A site built from β-strands and their adjoining loops asks a binder to cover nonpolar surface while accommodating the charges beside it. On the sHSP domain of Arabidopsis thaliana AT-rich interactive domain-containing protein 3, a phenylalanine and a valine shared such a site with an arginine, histidines and acidic residues. The structures and effects described here all came from computational prediction and may not reflect real binding.

Target sequence: VTVVDVGPPADWVKINVQRTQDCFEVYALVPGLVREEVRVQSDPAGRLVISGEPENPMNPWGATPFKKVVSLPTRIDPHHTSAVVTLNGQLFVRVPLEQLE

Starting antibody Fv: VH: QVQLVQSGAEVKKPGASVKVSCKAFGYTSTSYKIHWVRQAPGQGLEWVGWIYPKNGLTNYAQKFQGRVTMTRDTSISTAYMELSRLRSDDTAVYYCARDRSGVNRLDIWGQGTMVTVSS VL: DIQMTQSPSSVSASVGDRVTIACRASESISTKLNWYQQRPGKAPQLLIYAASKLQSGVPSRFSGSGSGTDFTLTINSLQPEDFATYYCQQLDLASGTFGGGTKLEIK

Here is the predicted structure of the unmutated complex.
């Protein structure tokens, strides 16, 4: 698993990836952001893009627009990938593995 | 055999709280989210939210935000749903259900717990 | 919030009939759509997940189709044990909205 920034570094966005039986679970710190300020996109090859556009540029966390690319080691299912932002500013993304018929 | 066993029926007065338990058998309970779903008499199903026993994360339907609290005790493989400031329209059967790993789906359901709120 | 509209609210049919139940989402949900059967006095049981995938142990006369906003559940050759209420559900981490249900009555 690799994580790279696209554009300015965003070291304050810490990302942890865990593998379960049938999914990757991706946890990201996004302090001060709500779900509507965060975008999660993916493709079947295992590329997961997490980006954020904070509405308040004067937020006390110093949060700025960011884009992280997470390269997962297997094929995944973008159609069933989902995400929430918890009350403590943690993004939780569930990334199911590719479904075979 | 995989199953979810819920606590027994409750009768409560308006303004009280109720806490329903859901004990998991036959699988590693920390690895699967538990959803709560309720059904008022003669009505359809209504999603309340989920808890992930692995780490305690929760997500609640907006309607219940502020009144519902979901917790778990991993040592006894049990999830809980507590609903506060009860009113008569909270009268319902409350189900817990396991969210299957991989694609989200509620594949195993508890037997349901009737909660009656009456003055 | 995502809204799920289910139709019809009830249907009467004979054993052997083909019955189709519709479910519409207020916005695209891709294939994040499940179908459940609930017999009177019992907990719901999963029939279909991912819009079209049959849950283990469910008879092949049940099938699901659709993606985006429009979904259907089809029961081919209706059996007496299919007398129940059927629910669709959008489910992901953010929400798990159910449709209003369709009560299937066998003539």
């Amino acid at each position: 698993v690799t994580v790279v920034d696209v554009g300015p570094p965003a070291d304050w966005v810490k990302i942890n990836v865990q593998r379960t039986q049938d999914c990757f679970e991706v946890y990201a710190l996004v302090p001060g952001l709500v779900r509507e300020e965060v975008r999660v996109q993916s493709d079947p090859a295992g590329r997961l893009v997490i980006s954020g556009e904070p509405e308040n540029p004067m937020n006390p966390w110093g949060a700025t627009p960011f884009k992280k690319v997470v390269s997962l080691p297997t094929r995944i299912d973008p159609h069933h990938t989902s995400a929430v932002v918890t009350l403590n500013g943690q993004l939780f993304v569930r990334v199911p593995l590719e479904q075979l018929e | 055999q995989v199953q979810l066993v819920q606590s027994g029926a409750e009768v409560k007065k308006p303004g009280a709280s109720v806490k329903v338990s859901c004990k998991a058998f036959g699988y590693t309970s920390t690895s699967y989210k538990i959803h709560w779903v309720r059904q008022a008499p003669g009505q359809g199903l209504e999603w309340v939210g989920w808890i992930y026993p692995k780490n305690g994360l929760t997500n609640y339907a907006q309607k219940f935000q502020g009144r519902v609290t979901m917790t778990r005790d991993t040592s006894i493989s049990t999830a809980y749903m507590e609903l506060s400031r009860l009113r008569s329209d909270d009268t319902a059967v409350y189900y817990c259900a396991r969210d299957r790993s991989g694609v989200n789906r509620l594949d195993i359901w508890g037997q349901g717990t009737m909660v009656t709120v009456s003055s | 919030d995502i809204q799920m509209t289910q139709s019809p609210s009830s249907v009467s049919a004979s054993v052997g009939d083909r019955v189709t139940i519709a479910c519409r989402a207020s916005e695209s949900i891709s294939t994040k759509l499940n179908w459940y059967q609930q017999r009177p006095g019992k907990a719901p049981q999963l029939l279909i997940y991912a819009a079209s995938k049959l849950q283990s142990g469910v008879p092949s006369r049940f099938s699901g189709s659709g993606s985006g906003t429009d979904f259907t559940l089809t029961i081919n050759s209706l059996q007496p044990e299919d007398f129940a209420t059927y629910y669709c559900q959008q489910l992901d981490l953010a929400s798990g909205t159910f449709g209003g249900g369709t009560k299937l009555e066998i003539k």

Binder residues are marked VH or VL, and unmarked residues belong to the target. Numbering is sequential along each chain. Each mutant was made from and compared with the working design, the best obtained up to that point.

The VL threonine 31 to asparagine mutation greatly decreased the predicted affinity. The threonine, in CDR-L1, had hydrogen-bonded to His80, whereas the mutant could not be placed reliably on the target. Asparagine also forms hydrogen bonds, but its different reach and shape may have suited this histidine poorly. Threonine was retained.

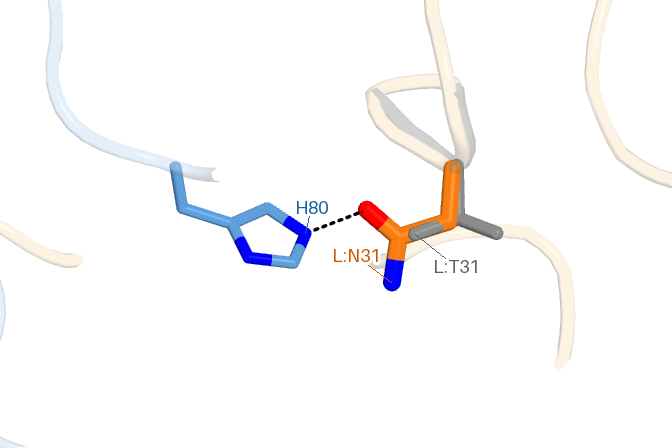
VL threonine 31 to asparagine near His80, superimposed on the mutant pose, with the old side chain gray, the new orange and target residues blue. In every panel, a dashed line is a polar contact in that particular model; a bond that most other predictions lack is treated as absent in the text.

With VH serine 101 to glycine and VH asparagine 104 to glutamine, predicted binding came out slightly stronger. In CDR-H3, the serine's packing against Asp22 gave way to glancing contact with Asp22 and Arg94. The longer glutamine lay against Arg94 and hydrogen-bonded to Ser82, replacing the asparagine's bond to Arg94, while VL Asp92 stopped packing against Ser82. This mutant could not separate the two mutations, and both were carried forward.

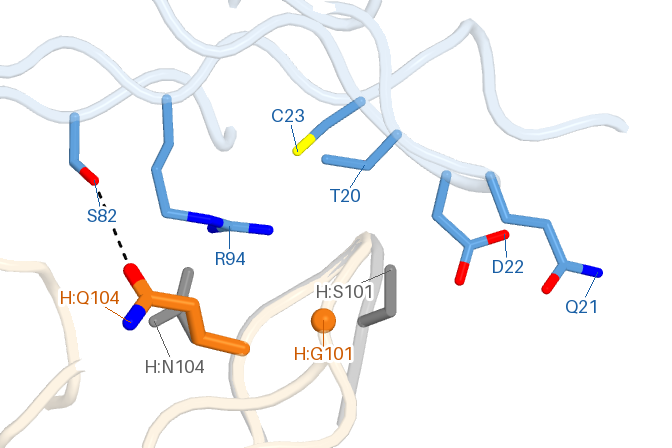
VH serine 101 to glycine and asparagine 104 to glutamine, with Asp22, Ser82 and Arg94.

With VH serine 31 to asparagine introduced, the computed affinity held about steady. Neither side chain made a persistent target contact from this CDR-H1 position, which probably explained the tolerance. Packing gained elsewhere, by VL Lys53 against Gln99 and VL Asp92 against Ser82, brought no evident benefit, and the mutation was not kept.

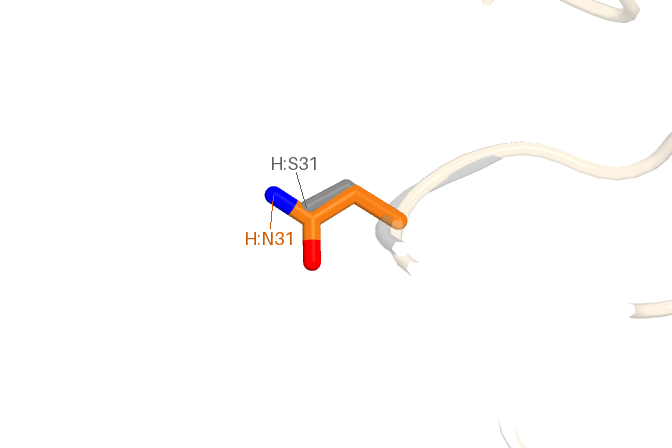
VH serine 31 to asparagine, with no target residue close enough to be drawn.

Following VL alanine 94 to valine, the modelled complex showed severely impaired binding. The CDR-L3 alanine had only grazed Ala83 and Val84, yet the mutant had no dependable binding orientation. A branched side chain may have crowded the strand or altered the loop, although the contacts did not establish a cause. Alanine stayed.

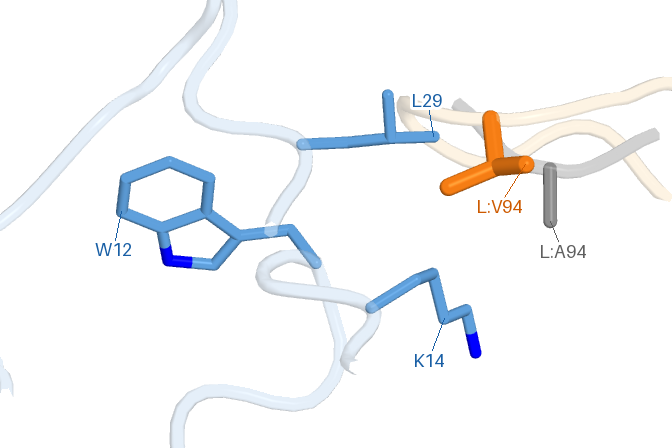
VL alanine 94 to valine, superimposed on the mutant pose, with Trp12, Lys14 and Leu29.

Against the working design, VH asparagine 59 to aspartate with VL lysine 53 to arginine was predicted to give a far poorer binder. The CDR-H2 asparagine had lightly touched Val84, and the CDR-L2 lysine Gln99 and Glu101. The mutant's placement was uncertain. A charge beside nonpolar Val84 or a bulkier cation could have been responsible, but neither was tested alone, and both were dropped.

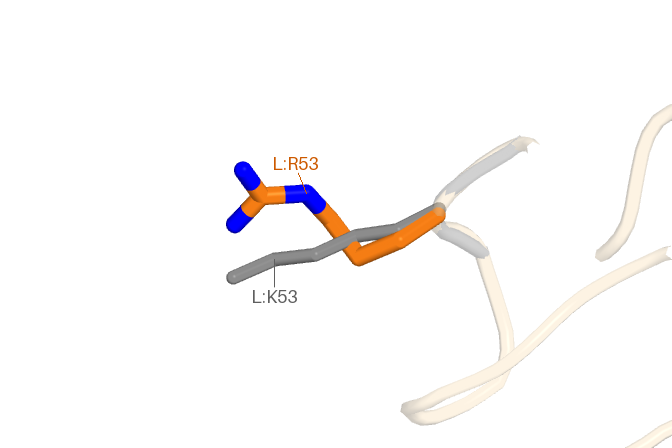
VL lysine 53 to arginine, superimposed on the mutant pose, with no target residue close enough to be drawn.

Applied to the working design, VL leucine 93 to tryptophan strongly disfavored predicted binding. This CDR-L3 leucine had nestled among Ser82, Ala83, Val84, Phe92 and Arg94, and no reliable complex emerged after its replacement. The rigid indole was probably too large for that space, and leucine was retained.

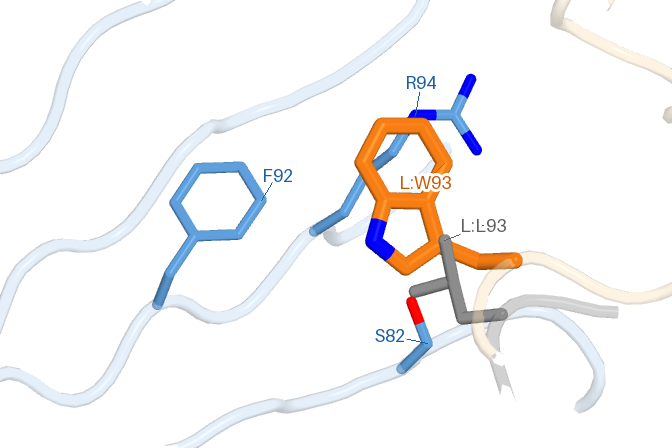
VL leucine 93 to tryptophan, superimposed on the mutant pose, with Ser82, Phe92 and Arg94.

Together, VH lysine 33 to phenylalanine and VL lysine 32 to histidine probably decreased the predicted affinity. In CDR-H1, phenylalanine replaced a positive charge near Arg94 with packing against Phe92 and Arg94. In CDR-L1, histidine still lay against His80 but hydrogen-bonded to the backbone of His79 instead of Thr81. VH Asp99 gained a salt bridge to Arg94, and VH Ser31 met Thr20. However, hydrogen bonds from VH Gly102 to Arg94, VL Ser30 to His79 and the VL Thr31 backbone to His80 disappeared, perhaps outweighing those gains. Neither mutation was adopted.

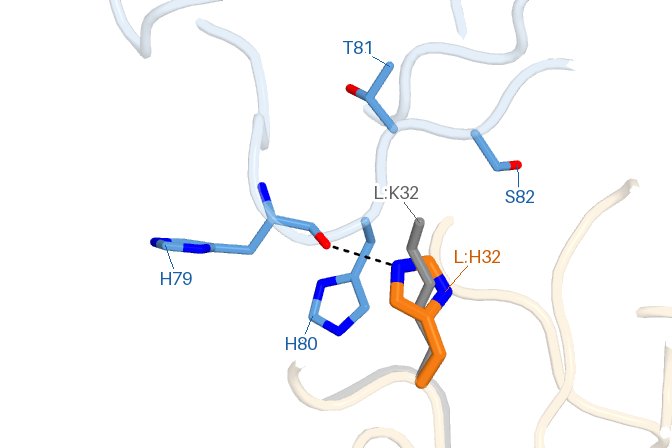
VL lysine 32 to histidine, with His79, His80, Thr81 and Ser82.

With VH asparagine 59 to valine, computed binding came out about equal to that of the working design. Valine turned a marginal contact with Val84 into nonpolar packing, and VL Leu93 reached Val93, but VH Gln104 no longer rested against Arg94. These changes may have cancelled out, and asparagine remained.

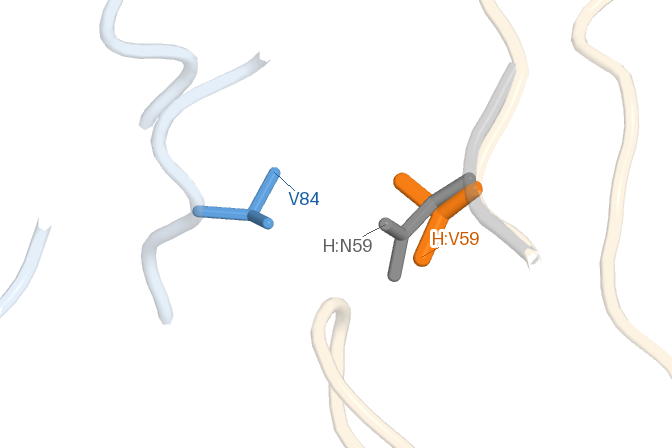
VH asparagine 59 to valine, with Val84.

With VL lysine 32 to leucine introduced, the predicted affinity fell sharply. Leucine preserved the packing against His80 but could not hydrogen-bond to the Thr81 backbone. The VL Thr31 backbone bond to His80 also went, as did packing of VH Val103 against Gln99 and VH Gln104 against Arg94, although VH Gly102 gained a backbone bond to Asp22. The lysine's amino group thus appeared to help anchor CDR-L1, and lysine was kept.

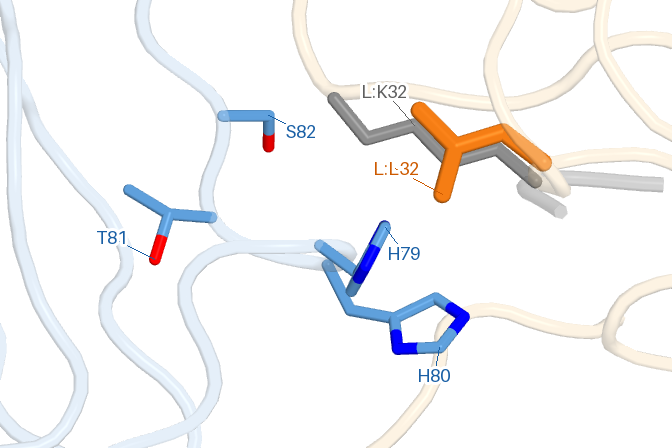
VL lysine 32 to leucine, with His79, His80, Thr81 and Ser82.

Following the reversion of VH glycine 101 to serine, the modelled complex showed essentially unchanged binding. Serine packed against and hydrogen-bonded to Asp22, which glycine had only brushed. Arg94 gained a salt bridge from VH Asp99 and a backbone bond from VH Arg100, and VH Lys33 met Phe92. These additions produced no clear advantage, so glycine stayed. The result suggested that VH Gln104 had supplied the earlier slight gain.

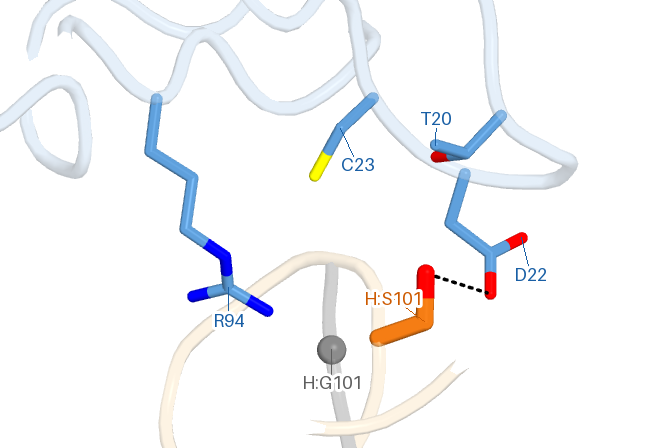
VH glycine 101 to serine, with Thr20, Asp22, Cys23 and Arg94.

Against the working design, VH arginine 100 to proline was predicted to give a slightly better binder. The arginine's salt bridge to Asp22 was reduced to a faint contact, but VH Asp99 paired with Arg94, and VL Lys53 and VL Asp92 packed against Gln99 and Ser82, respectively. Proline restricts the backbone and may have held CDR-H3 in a shape worth more than the lost charge pair. It entered the working design.

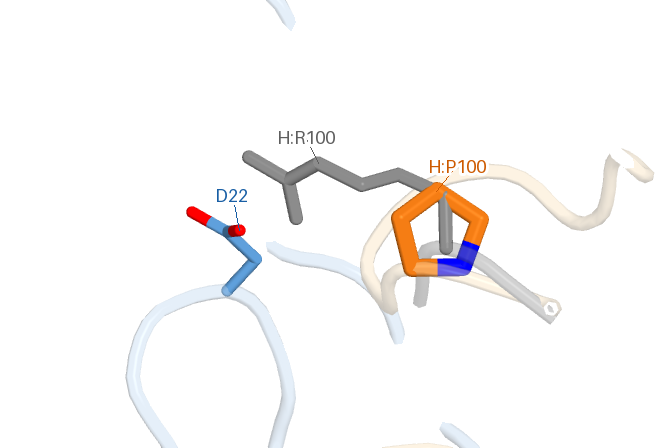
VH arginine 100 to proline, with Asp22.

Applied together, VH tryptophan 50 to isoleucine and VH valine 103 to serine strongly disfavored computed binding. The CDR-H2 tryptophan had covered Phe92 and the CDR-H3 valine had rested against His80 and Gln99, whereas the mutant had no well-defined position. Loss of nonpolar surface was a plausible cause, though it could not be assigned to either mutation. Both were discarded.

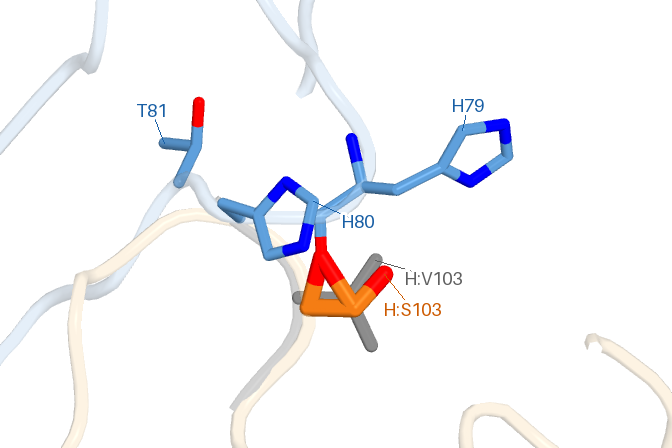
VH valine 103 to serine, superimposed on the mutant pose, with His79, His80 and Thr81.

The VH lysine 33 to leucine mutation increased the predicted affinity. Lysine had held a positive charge close to Arg94, whereas neutral leucine merely skimmed that residue. VH Trp50 extended its packing to Val84, and VL Asp92 eased away from Ser82. Relief of repulsion was the likely benefit. Phenylalanine had also removed this charge, but its bulk or the accompanying VL mutation may have masked any gain. Leucine was carried forward.

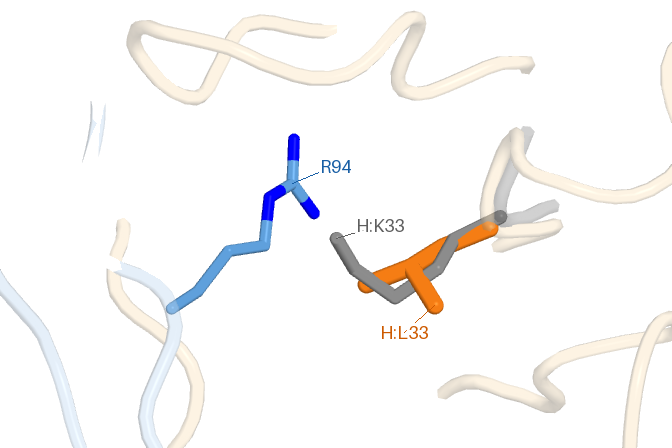
VH lysine 33 to leucine, with Arg94.

With VH tyrosine 52 to glutamate and VH lysine 54 to isoleucine, predicted binding came out far weaker. In CDR-H2, the tyrosine had hydrogen-bonded to Glu25 and lain against Glu25 and Phe92, while the lysine had bonded to Gln18 and formed a salt bridge with Glu25. The mutant could not be positioned with confidence. Removing these partners of Glu25 while adding a nearby negative charge probably spoiled the match, and the pair was rejected.

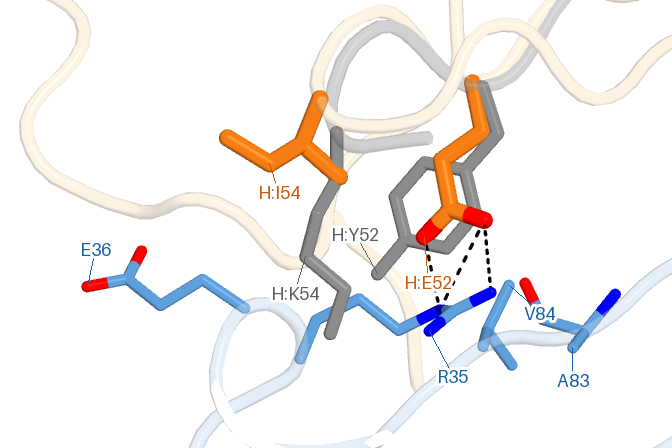
VH tyrosine 52 to glutamate and lysine 54 to isoleucine, superimposed on the mutant pose, with Arg35, Glu36, Ala83 and Val84.

With VH asparagine 59 to methionine and VL leucine 93 to phenylalanine introduced, the computed affinity fell steeply. Methionine pressed more closely against Val84, and phenylalanine kept the leucine's packing partners but lost its backbone hydrogen bond to Ser82. VH Trp50 lost its packing against Val84 and Phe92, and VH Leu57 against Tyr27. New contacts from VH Gln104 to Ser82 and VL Ala50 to His80 did not compensate. Aromatic crowding would agree with the earlier tryptophan mutant, but methionine could also have contributed. Neither was kept.

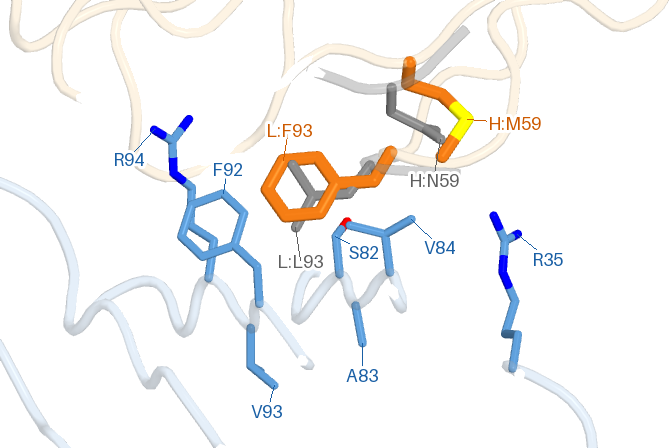
VL leucine 93 to phenylalanine and VH asparagine 59 to methionine, with Ser82, Val84, Phe92 and Arg94.

Following VH valine 103 to isoleucine, the modelled complex showed about the same binding. Both side chains lay against His80 and Gln99, suggesting room for the extra carbon. VH Asn59 gained packing against Val84, and hydrogen bonds formed from the VH Pro100 backbone to Arg94 and from VH Gln104 to Ser82. In exchange, VL Lys53 lost its packing against Gln99, and VL Leu93 its backbone bond to Ser82. Valine was retained.

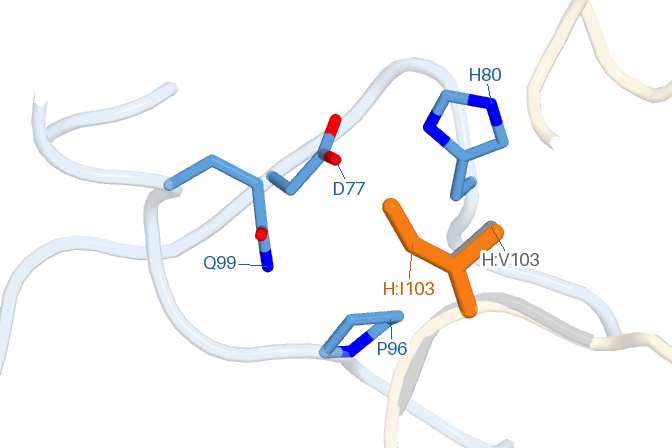
VH valine 103 to isoleucine, with Asp77, His80, Pro96 and Gln99.

Against the working design, VL aspartate 92 to leucine was predicted to give a poorer binder. Both residues made only slight contact with Ser82 from CDR-L3, so the local contacts offered no explanation. Although VH Gln104 gained a bond to Ser82, contacts of VH Trp50 with Val84, VH Leu57 with Tyr27 and VL Ser30 with His79 were lost, suggesting a wider shift. Aspartate stayed.

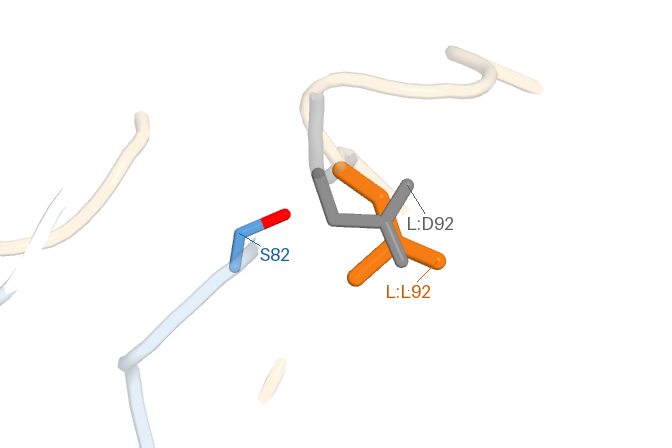
VL aspartate 92 to leucine, with Ser82.

Applied to the working design, VH glycine 102 to histidine strongly disfavored predicted binding. Histidine packed against Asp22 and Gln99 but gave up the glycine's backbone hydrogen bond to Arg94. VH Val103 parted from Gln99, VH Leu57 from Tyr27 and VL Ser30 from His79, while VH Gln104 bonded to Ser82 and VL Ala50 met His80. The added side chain probably kept CDR-H3 from approaching closely, and glycine was retained.

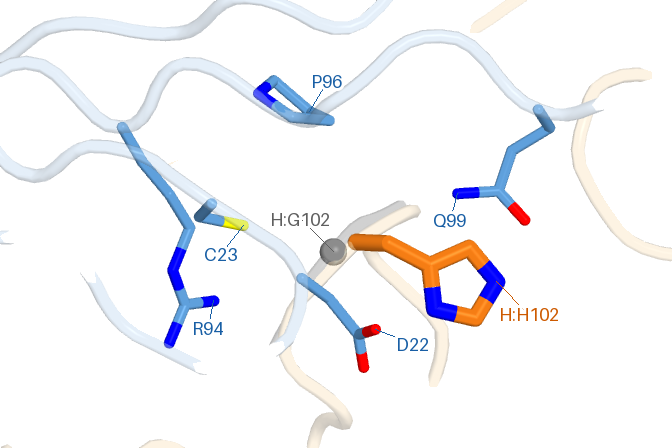
VH glycine 102 to histidine, with Asp22, Arg94, Pro96 and Gln99.

The best design overall combined VH lysine 33 to leucine, VH arginine 100 to proline, VH serine 101 to glycine and VH asparagine 104 to glutamine with an unchanged VL. Its interface was modelled with confidence, and its predicted binding was far better than that of the starting Fv.

Final design: VH: QVQLVQSGAEVKKPGASVKVSCKAFGYTSTSYLIHWVRQAPGQGLEWVGWIYPKNGLTNYAQKFQGRVTMTRDTSISTAYMELSRLRSDDTAVYYCARDPGGVQRLDIWGQGTMVTVSS VL: DIQMTQSPSSVSASVGDRVTIACRASESISTKLNWYQQRPGKAPQLLIYAASKLQSGVPSRFSGSGSGTDFTLTINSLQPEDFATYYCQQLDLASGTFGGGTKLEIK

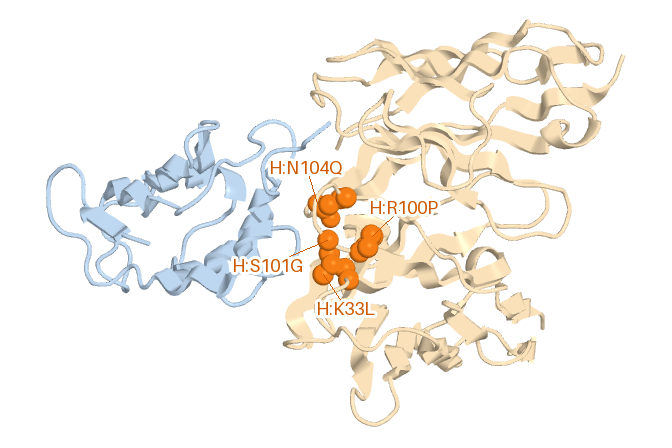
The whole final complex, with the target pale blue, the binder pale orange and side chains that differ from the start as orange spheres.

Taken together, the predictions favored a binder that surrounded Arg94 without repelling it, using neutral VH Leu33, acidic VH Asp99, the backbone of VH Gly102 and the packing of VH Gln104. VH Pro100 gave a slight further advantage. The nonpolar patch at Val84 and Phe92 was covered by VH Trp50 and VL Leu93, with VH Leu57 spanning Phe92 and Tyr27. Polar partners lined the edges: VH Tyr52 and VH Lys54 at Glu25, VH Asn55 at Tyr27, and VL Ser30, VL Thr31 and VL Lys32 along His79 to Thr81. Either valine or isoleucine served at VH position 103, and either glycine or serine at VH position 101.

The predictions argued against added bulk at VH Gly102, VL Leu93 and VL Ala94, against leucine in place of VL Lys32 or VL Asp92, and against asparagine in place of VL Thr31. Extra contacts alone were often unrewarded, and the favored designs preserved the close fit and hydrogen bonding of these loops.